# Side-chain substitutions in a minibinder against a Hexamita inflata EF-hand protein

The target was an EF-hand domain pair-containing protein from Hexamita inflata, possibly a single domain of it.

Target sequence: MSFQDLFIKYASNSQISIDKLLDILNFMNVNNANIQTVKQLVQLICHSSQSDLGYEEFARVVYILQKCEKDAQKAVFLSADTEQKGYLSPSELHQLMCSLGLVSPFQQILKLKISQNISYEDFCLILKEMSEK

Starting binder sequence: SYDELFEDSDIMAKIMLGDRRDYRRFRRYLRRFFRRLDDAEREFGREFDDIAVFLAILKIIKKLRNGEITEDEIEDELDEILN

In silico complex, binder last:
Amino acid sequence: MSFQDLFIKYASNSQISIDKLLDILNFMNVNNANIQTVKQLVQLICHSSQSDLGYEEFARVVYILQKCEKDAQKAVFLSADTEQKGYLSPSELHQLMCSLGLVSPFQQILKLKISQNISYEDFCLILKEMSEK
Amino acid sequence: SYDELFEDSDIMAKIMLGDRRDYRRFRRYLRRFFRRLDDAEREFGREFDDIAVFLAILKIIKKLRNGEITEDEIEDELDEILN
Repeated sequence: MSFQDLFIKYASNSQISIDKLLDILNFMNVNNANIQTVKQLVQLICHSSQSDLGYEEFARVVYILQKCEKDAQKAVFLSADTEQKGYLSPSELHQLMCSLGLVSPFQQILKLKISQNISYEDFCLILKEMSEK
Repeated sequence: SYDELFEDSDIMAKIMLGDRRDYRRFRRYLRRFFRRLDDAEREFGREFDDIAVFLAILKIIKKLRNGEITEDEIEDELDEILN
């Protein structure tokens, strides 16, 4: 049974509660599928403490948990990957830096290190460079 | 162990707090906090989710930077993660 099939089965008005999302994640043996992590990821993605999610938000939580490989910093990186492509555009990186409150330090290095595509490894190097100023 | 998570958290703290006096104090409390996580895992077999811990630490750093908490409240905020 796919995540899409499970969402449709448990959804009400095209939304699913965080508790039911957690049940689906645990049924599918997704790593880091616990209430604390899911609530915090929802707050990161949705910018609110919503208790109900549409399919898009549900799919993004699943994507992050499946691809981050228990790496918390990678989960943050993937939270900005709205198209689930495995890398960030410069615009997505900028938006992530804004949401994390890092715009001012990021602007100081923007000219030096931004490629067309930003891999997770590139993101880690950018953060390290920003921390060493 | 939590060494990598500490390093990632410290990187974020350096960026967000910078040369502020409270960064050094935050870092000391953060080290103590991670030692307590290691102790809890060793003594009681408790496991803490790295993603949940990291995101909670980012919120605390943000609160400290924005003046929503003071230096004296750092340890209490970190202790809430253990609950």

All structures and binding effects described here were computed, and none was measured.

## Helix 3, helix 1 and the loop

The first mutant carried K59→L in binder helix 3, and its predicted binding was essentially unchanged from the starting design. The lysine had donated a hydrogen bond to target Q43, whereas leucine, which has no polar tip, only grazed that residue. The bond apparently contributed little, as is common when water can take a partner's place. The starting design remained the current lead.

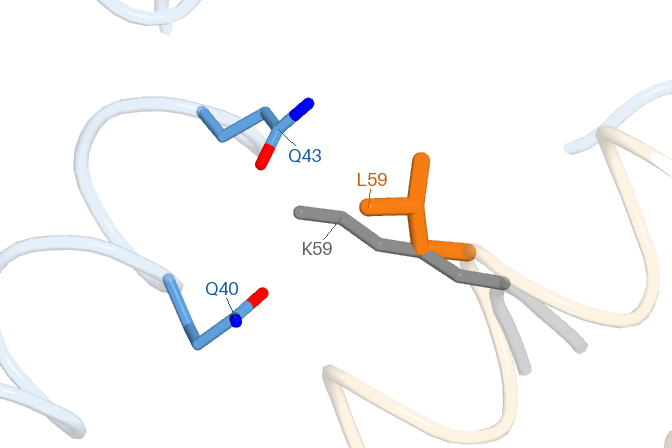
K59→L beside target Q40 and Q43, with the old side chain in gray, the new one in orange and target residues in blue. These views use one predicted model apiece and draw its polar contacts as dashes; the text follows the consensus of the predictions, so the two can differ.

With I11→W in binder helix 1, predicted affinity fell sharply. The isoleucine had rested against target L127 and S131, but the tryptophan mutant could not be placed on the target with confidence. Its new contacts were therefore unknown, although a broad, rigid indole may simply have been too hard to accommodate. I11 was retained.

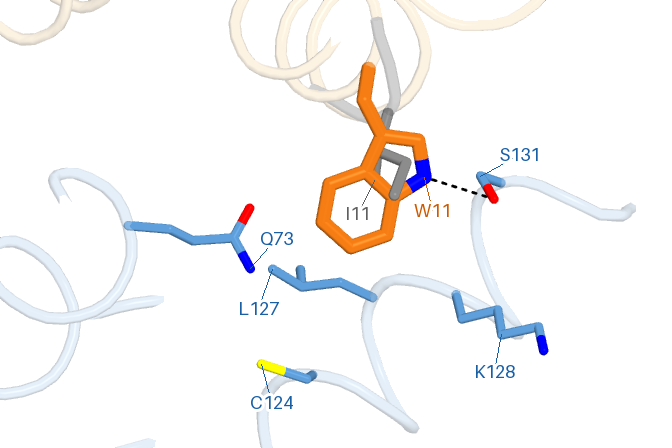
I11→W with target Q73, L127, K128 and S131.

The loop mutation D49→N scored below the current lead and was dropped. The aspartate had formed hydrogen bonds with target N32, N34 and T37. Asparagine still bonded to T37 and to the backbone of N32, but made only a packing contact with N34. A carboxylate accepts hydrogen bonds strongly at both oxygens, which probably suited this polar cluster better than a neutral amide of the same shape.

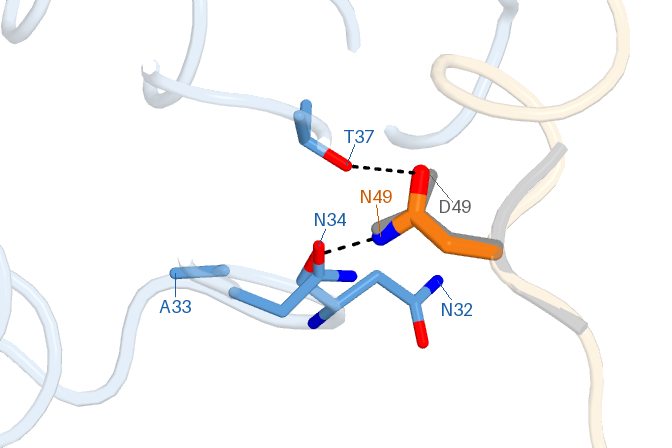
D49→N with target N32, A33, N34 and T37.

## The surfaces around target A72, T37 and L127

Predicted binding was greatly reduced by F54→L in binder helix 3. The phenyl ring had lain across target A72, Q73 and V76; leucine reached A72 and Q73 but no longer V76. Binder A52 also lost its contact with target T37. Hydrophobic character alone seemed insufficient, since the shorter side chain left part of the patch uncovered. F54 stayed.

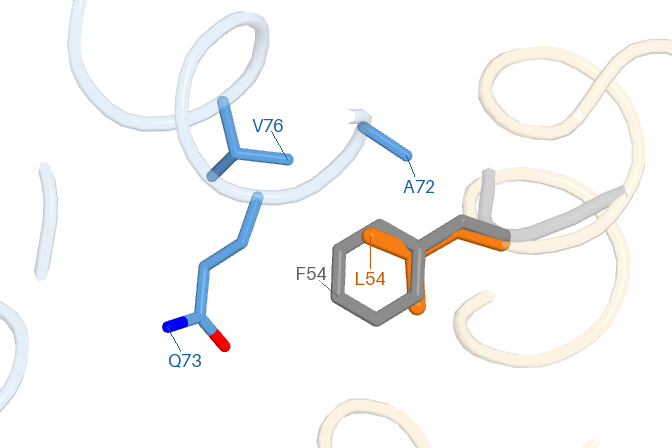
F54→L against target A72, Q73 and V76.

The mutant L5→D, in binder helix 1, scored far below the current lead and was discarded. The leucine had only brushed target A72, and aspartate made no lasting contact at all. Elsewhere, binder I51 gained a contact with target K70, and binder D8 no longer sat near the like-charged target D71. These changes did not account for so large a loss. The leucine may have supported the binder's own fold, or a charge may have been unwelcome beside a nonpolar patch.

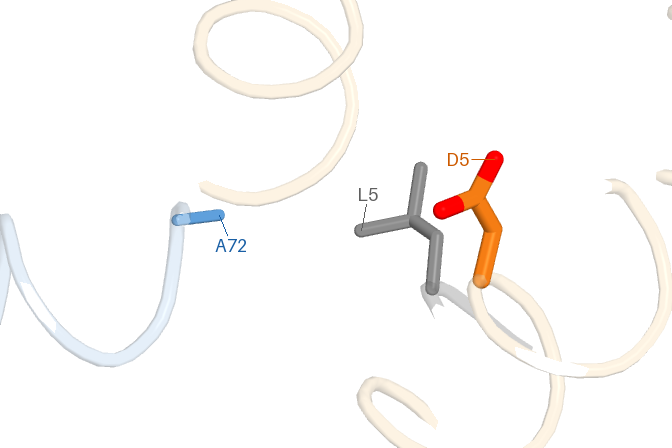
L5→D near target A72.

Introducing F54→R in the binder caused a steep fall in predicted affinity. Where phenylalanine had covered target A72, Q73 and V76, the arginine mutant yielded no reliable binding arrangement. Burying a charged guanidinium group against alanine and valine would strip away its water with little in return, a plausible cause of the loss. The current lead was kept.

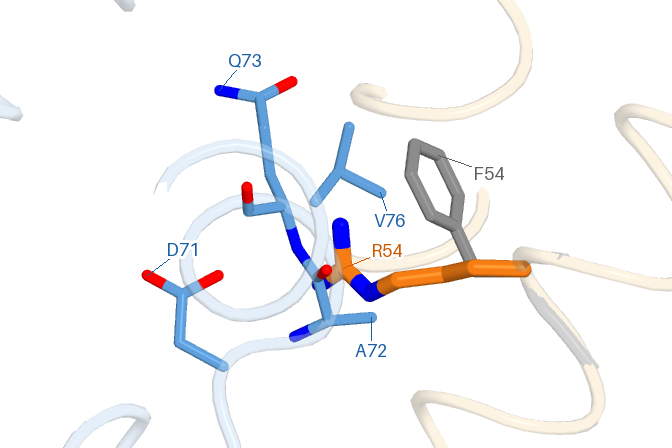
F54→R, laid onto the earlier design's pose, with target D71, A72, Q73 and V76.

A52→M, in binder helix 3, reduced predicted binding and was not adopted. Alanine had fitted against target Q36 and T37, while methionine contacted T37 and reached V30, and the binder shifted on the target. Binder I51 gained target C68 but lost N32, and binder K59 came to rest against target Q40. Binder D49 also lost its hydrogen bonds to target N34 and T37. The long side chain seemed to win new packing at the expense of the loop's polar contacts.

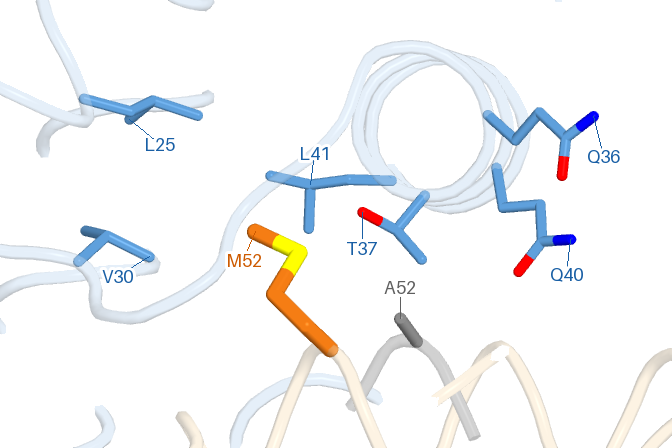
A52→M with target V30, Q36, T37 and Q40.

For M12→K in binder helix 1, predicted affinity fell by a wide margin. Methionine had packed against target L127, and with lysine the complex could no longer be modelled confidently. Both side chains are long and flexible, so the likely difficulty was a charged amine placed against a nonpolar surface. M12 was left in place.

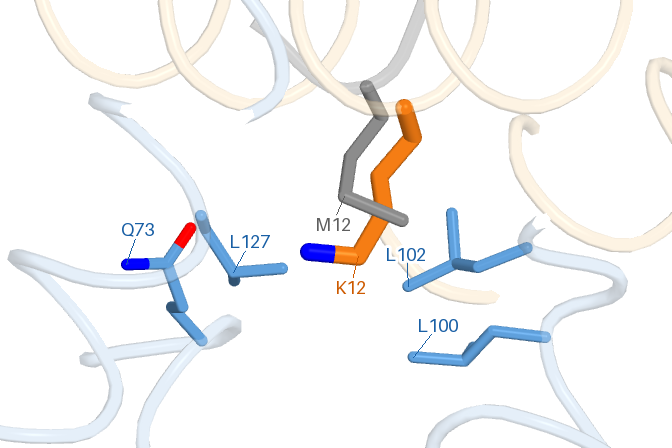
M12→K with target Q73, L100, L102 and L127.

The binder mutant F54→W scored well below the current lead and was set aside. Tryptophan touched target A72, Q73 and V76, just as phenylalanine had. Other contacts disappeared, however: binder D8 with target Q73, binder I51 with target N32, and binder A52 with target T37. The larger ring may have propped the surfaces apart. Together with the leucine and arginine mutants, this suggested a site closely matched to the size and flat shape of a phenyl ring.

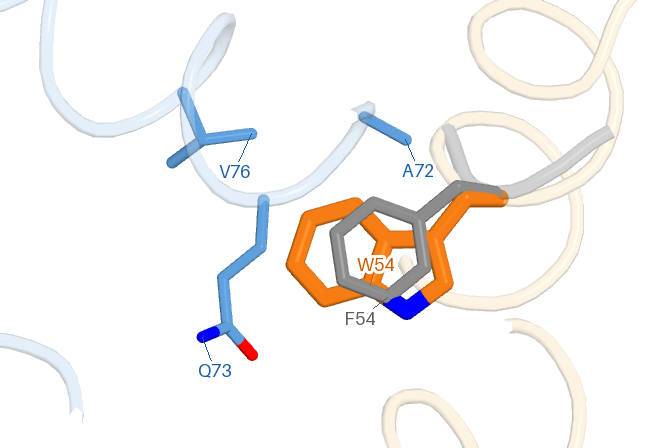
F54→W against target A72, Q73 and V76.

## Along binder helix 3

A52→T left predicted binding about the same. Threonine kept the alanine's packing against target Q36 and used its hydroxyl to hydrogen-bond to target T37, while binder D49 lost its bond to target N34. The gain and loss may have cancelled. The position thus appeared to tolerate a small polar side chain more readily than the long methionine, and the current lead kept A52.

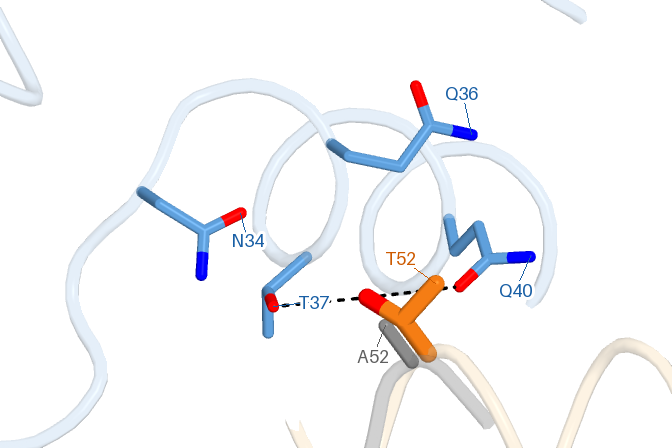
A52→T with target N34, Q36, T37 and Q40.

A large drop in predicted affinity followed L58→F. The binder's leucine had made only glancing contact with target V76 and L100. Phenylalanine packed properly against L100, but the hydrogen bond from binder K62 to the backbone of target S99 was lost. What looked like spare room may have been too small for a ring, whose entry then disturbed the next turn of the helix. The mutation was not carried forward.

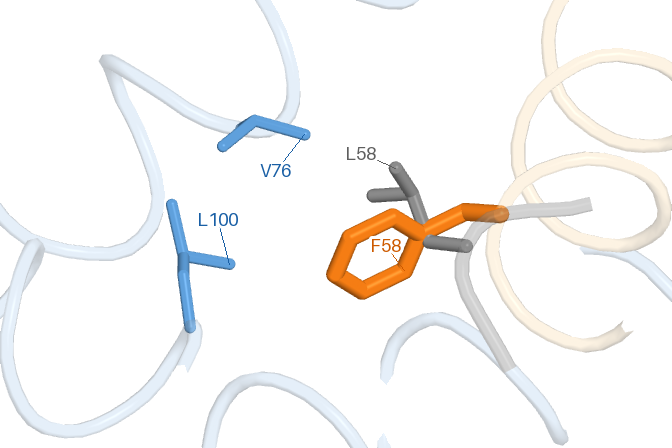
L58→F beside target V76 and L100.

Predicted binding was also much reduced with I51→L, so the binder's isoleucine was retained. Both residues packed against target N32, T37, A72 and A75, and the contacts offered no explanation. These isomers differ in where they branch, with isoleucine forking closer to the backbone. A snug pocket could plausibly distinguish between the two shapes.

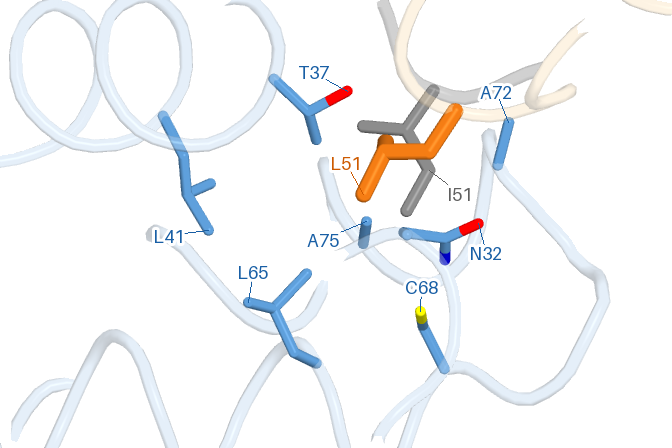
I51→L among target N32, T37, L41, A72 and A75.

The binder mutant R65→K scored level with the current lead and did not replace it. Arginine had packed against target G101 and hydrogen-bonded to its backbone; lysine kept the bond without the packing. Either long, positively charged donor seemed adequate for reaching this target loop.

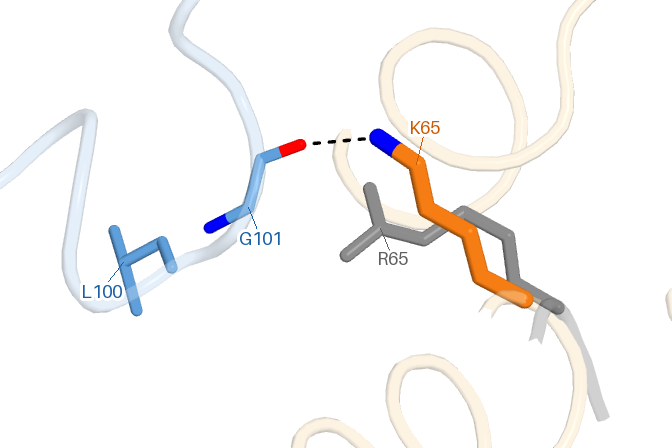
R65→K near target L100 and G101.

With L55→I, predicted affinity rose, and this mutant became the current lead. The binder's isoleucine packed against target Q40, as leucine had, and the new contacts appeared one helical turn to either side. Binder I51 now reached target L41, and binder K59 formed a hydrogen bond with target Q40. The altered nonpolar shape may have let helix 3 settle more closely against the target helix.

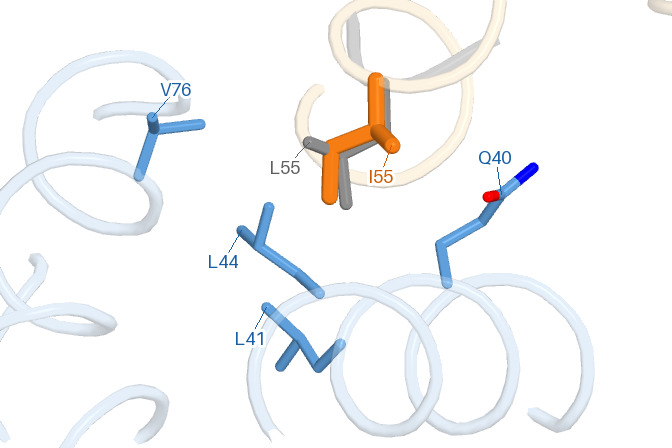
L55→I with target Q40, L41, L44 and V76.

I55→T, made in this new lead, scored far below it. Threonine preserved the packing against target Q40 and added a hydrogen bond to it, but binder D49 lost both its bond and its packing with target N34. Since threonine branches at the same carbon as isoleucine, branching alone was evidently not enough. The position probably needed nonpolar bulk, for which a hydrogen bond was a poor substitute, and I55 was kept.

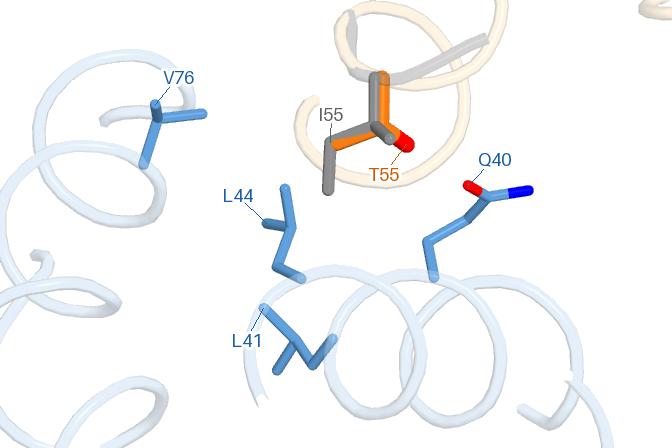
I55→T with target Q40, L41, L44 and V76.

## Binder helix 1 beside target L127

The mutation I11→V reduced predicted binding relative to the current lead and was dropped. In that lead, binder I11 packed against target L127, and valine kept the same partner. The contacts did not show the cause, but a side chain shorter by one carbon would be expected to cover less of the leucine.

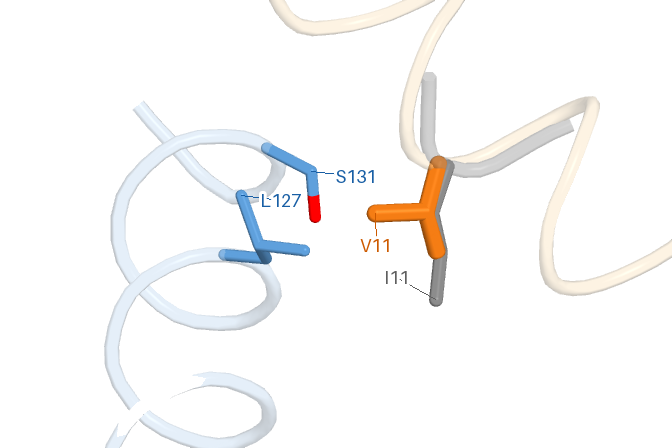
I11→V beside target L127 and S131.

Predicted binding was improved by I11→R, and the mutant took over as the current lead. Isoleucine had packed against target L127 alone, whereas arginine contacted both L127 and S131. No salt bridge was seen for it. Its hydrocarbon stem may have supplied the packing while its charged tip stayed in water. A preference for slender, flexible reach would also fit the losses with short valine and bulky tryptophan.

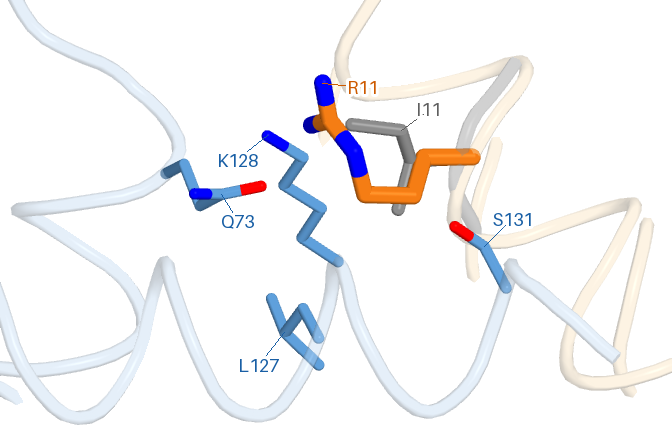
I11→R with target Q73, L127, K128 and S131.

## What the target wants from a binder

The best design combined L55→I and I11→R. It scored above the starting design, and its interface was predicted with confidence.

Final binder sequence: SYDELFEDSDRMAKIMLGDRRDYRRFRRYLRRFFRRLDDAEREFGREFDDIAVFIAILKIIKKLRNGEITEDEIEDELDEILN

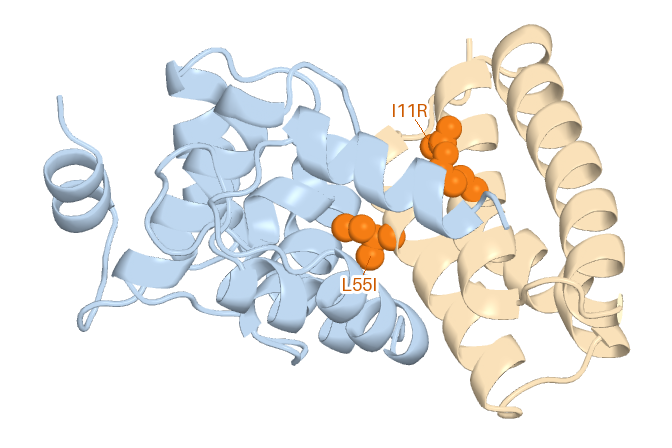
The whole final complex, with the target in pale blue, the binder in pale orange and side chains that differ from the start as orange spheres.

The predictions favored closely fitted nonpolar side chains on binder helix 3: isoleucine at 51 against target T37, L41, A72 and A75, phenylalanine at 54 over target A72, Q73 and V76, and isoleucine at 55 against target Q40. Binder position 52 suited a small residue, and 58 did better with leucine than with a ring.

On helix 1, they favored a long, flexible arginine at 11 along target L127 and S131, an uncharged methionine at 12 against target L127, and retention of L5. Binder I15 and M16 extended the nonpolar contact to target M130 and L102, respectively, but were not varied. Among polar contacts, aspartate at binder position 49 was preferred for target N34 and T37. Positions 59 and 65 accepted the substitutions tried in the starting design.

The changes to avoid, according to the predictions, were larger rings at binder positions 11, 54 and 58, charges at 5, 12 and 54, a long side chain at 52, and a small polar one at 55. Even conservative swaps at 11, 49, 51 and 54 were costly, and a new contact was no assurance of better predicted binding when others were lost nearby.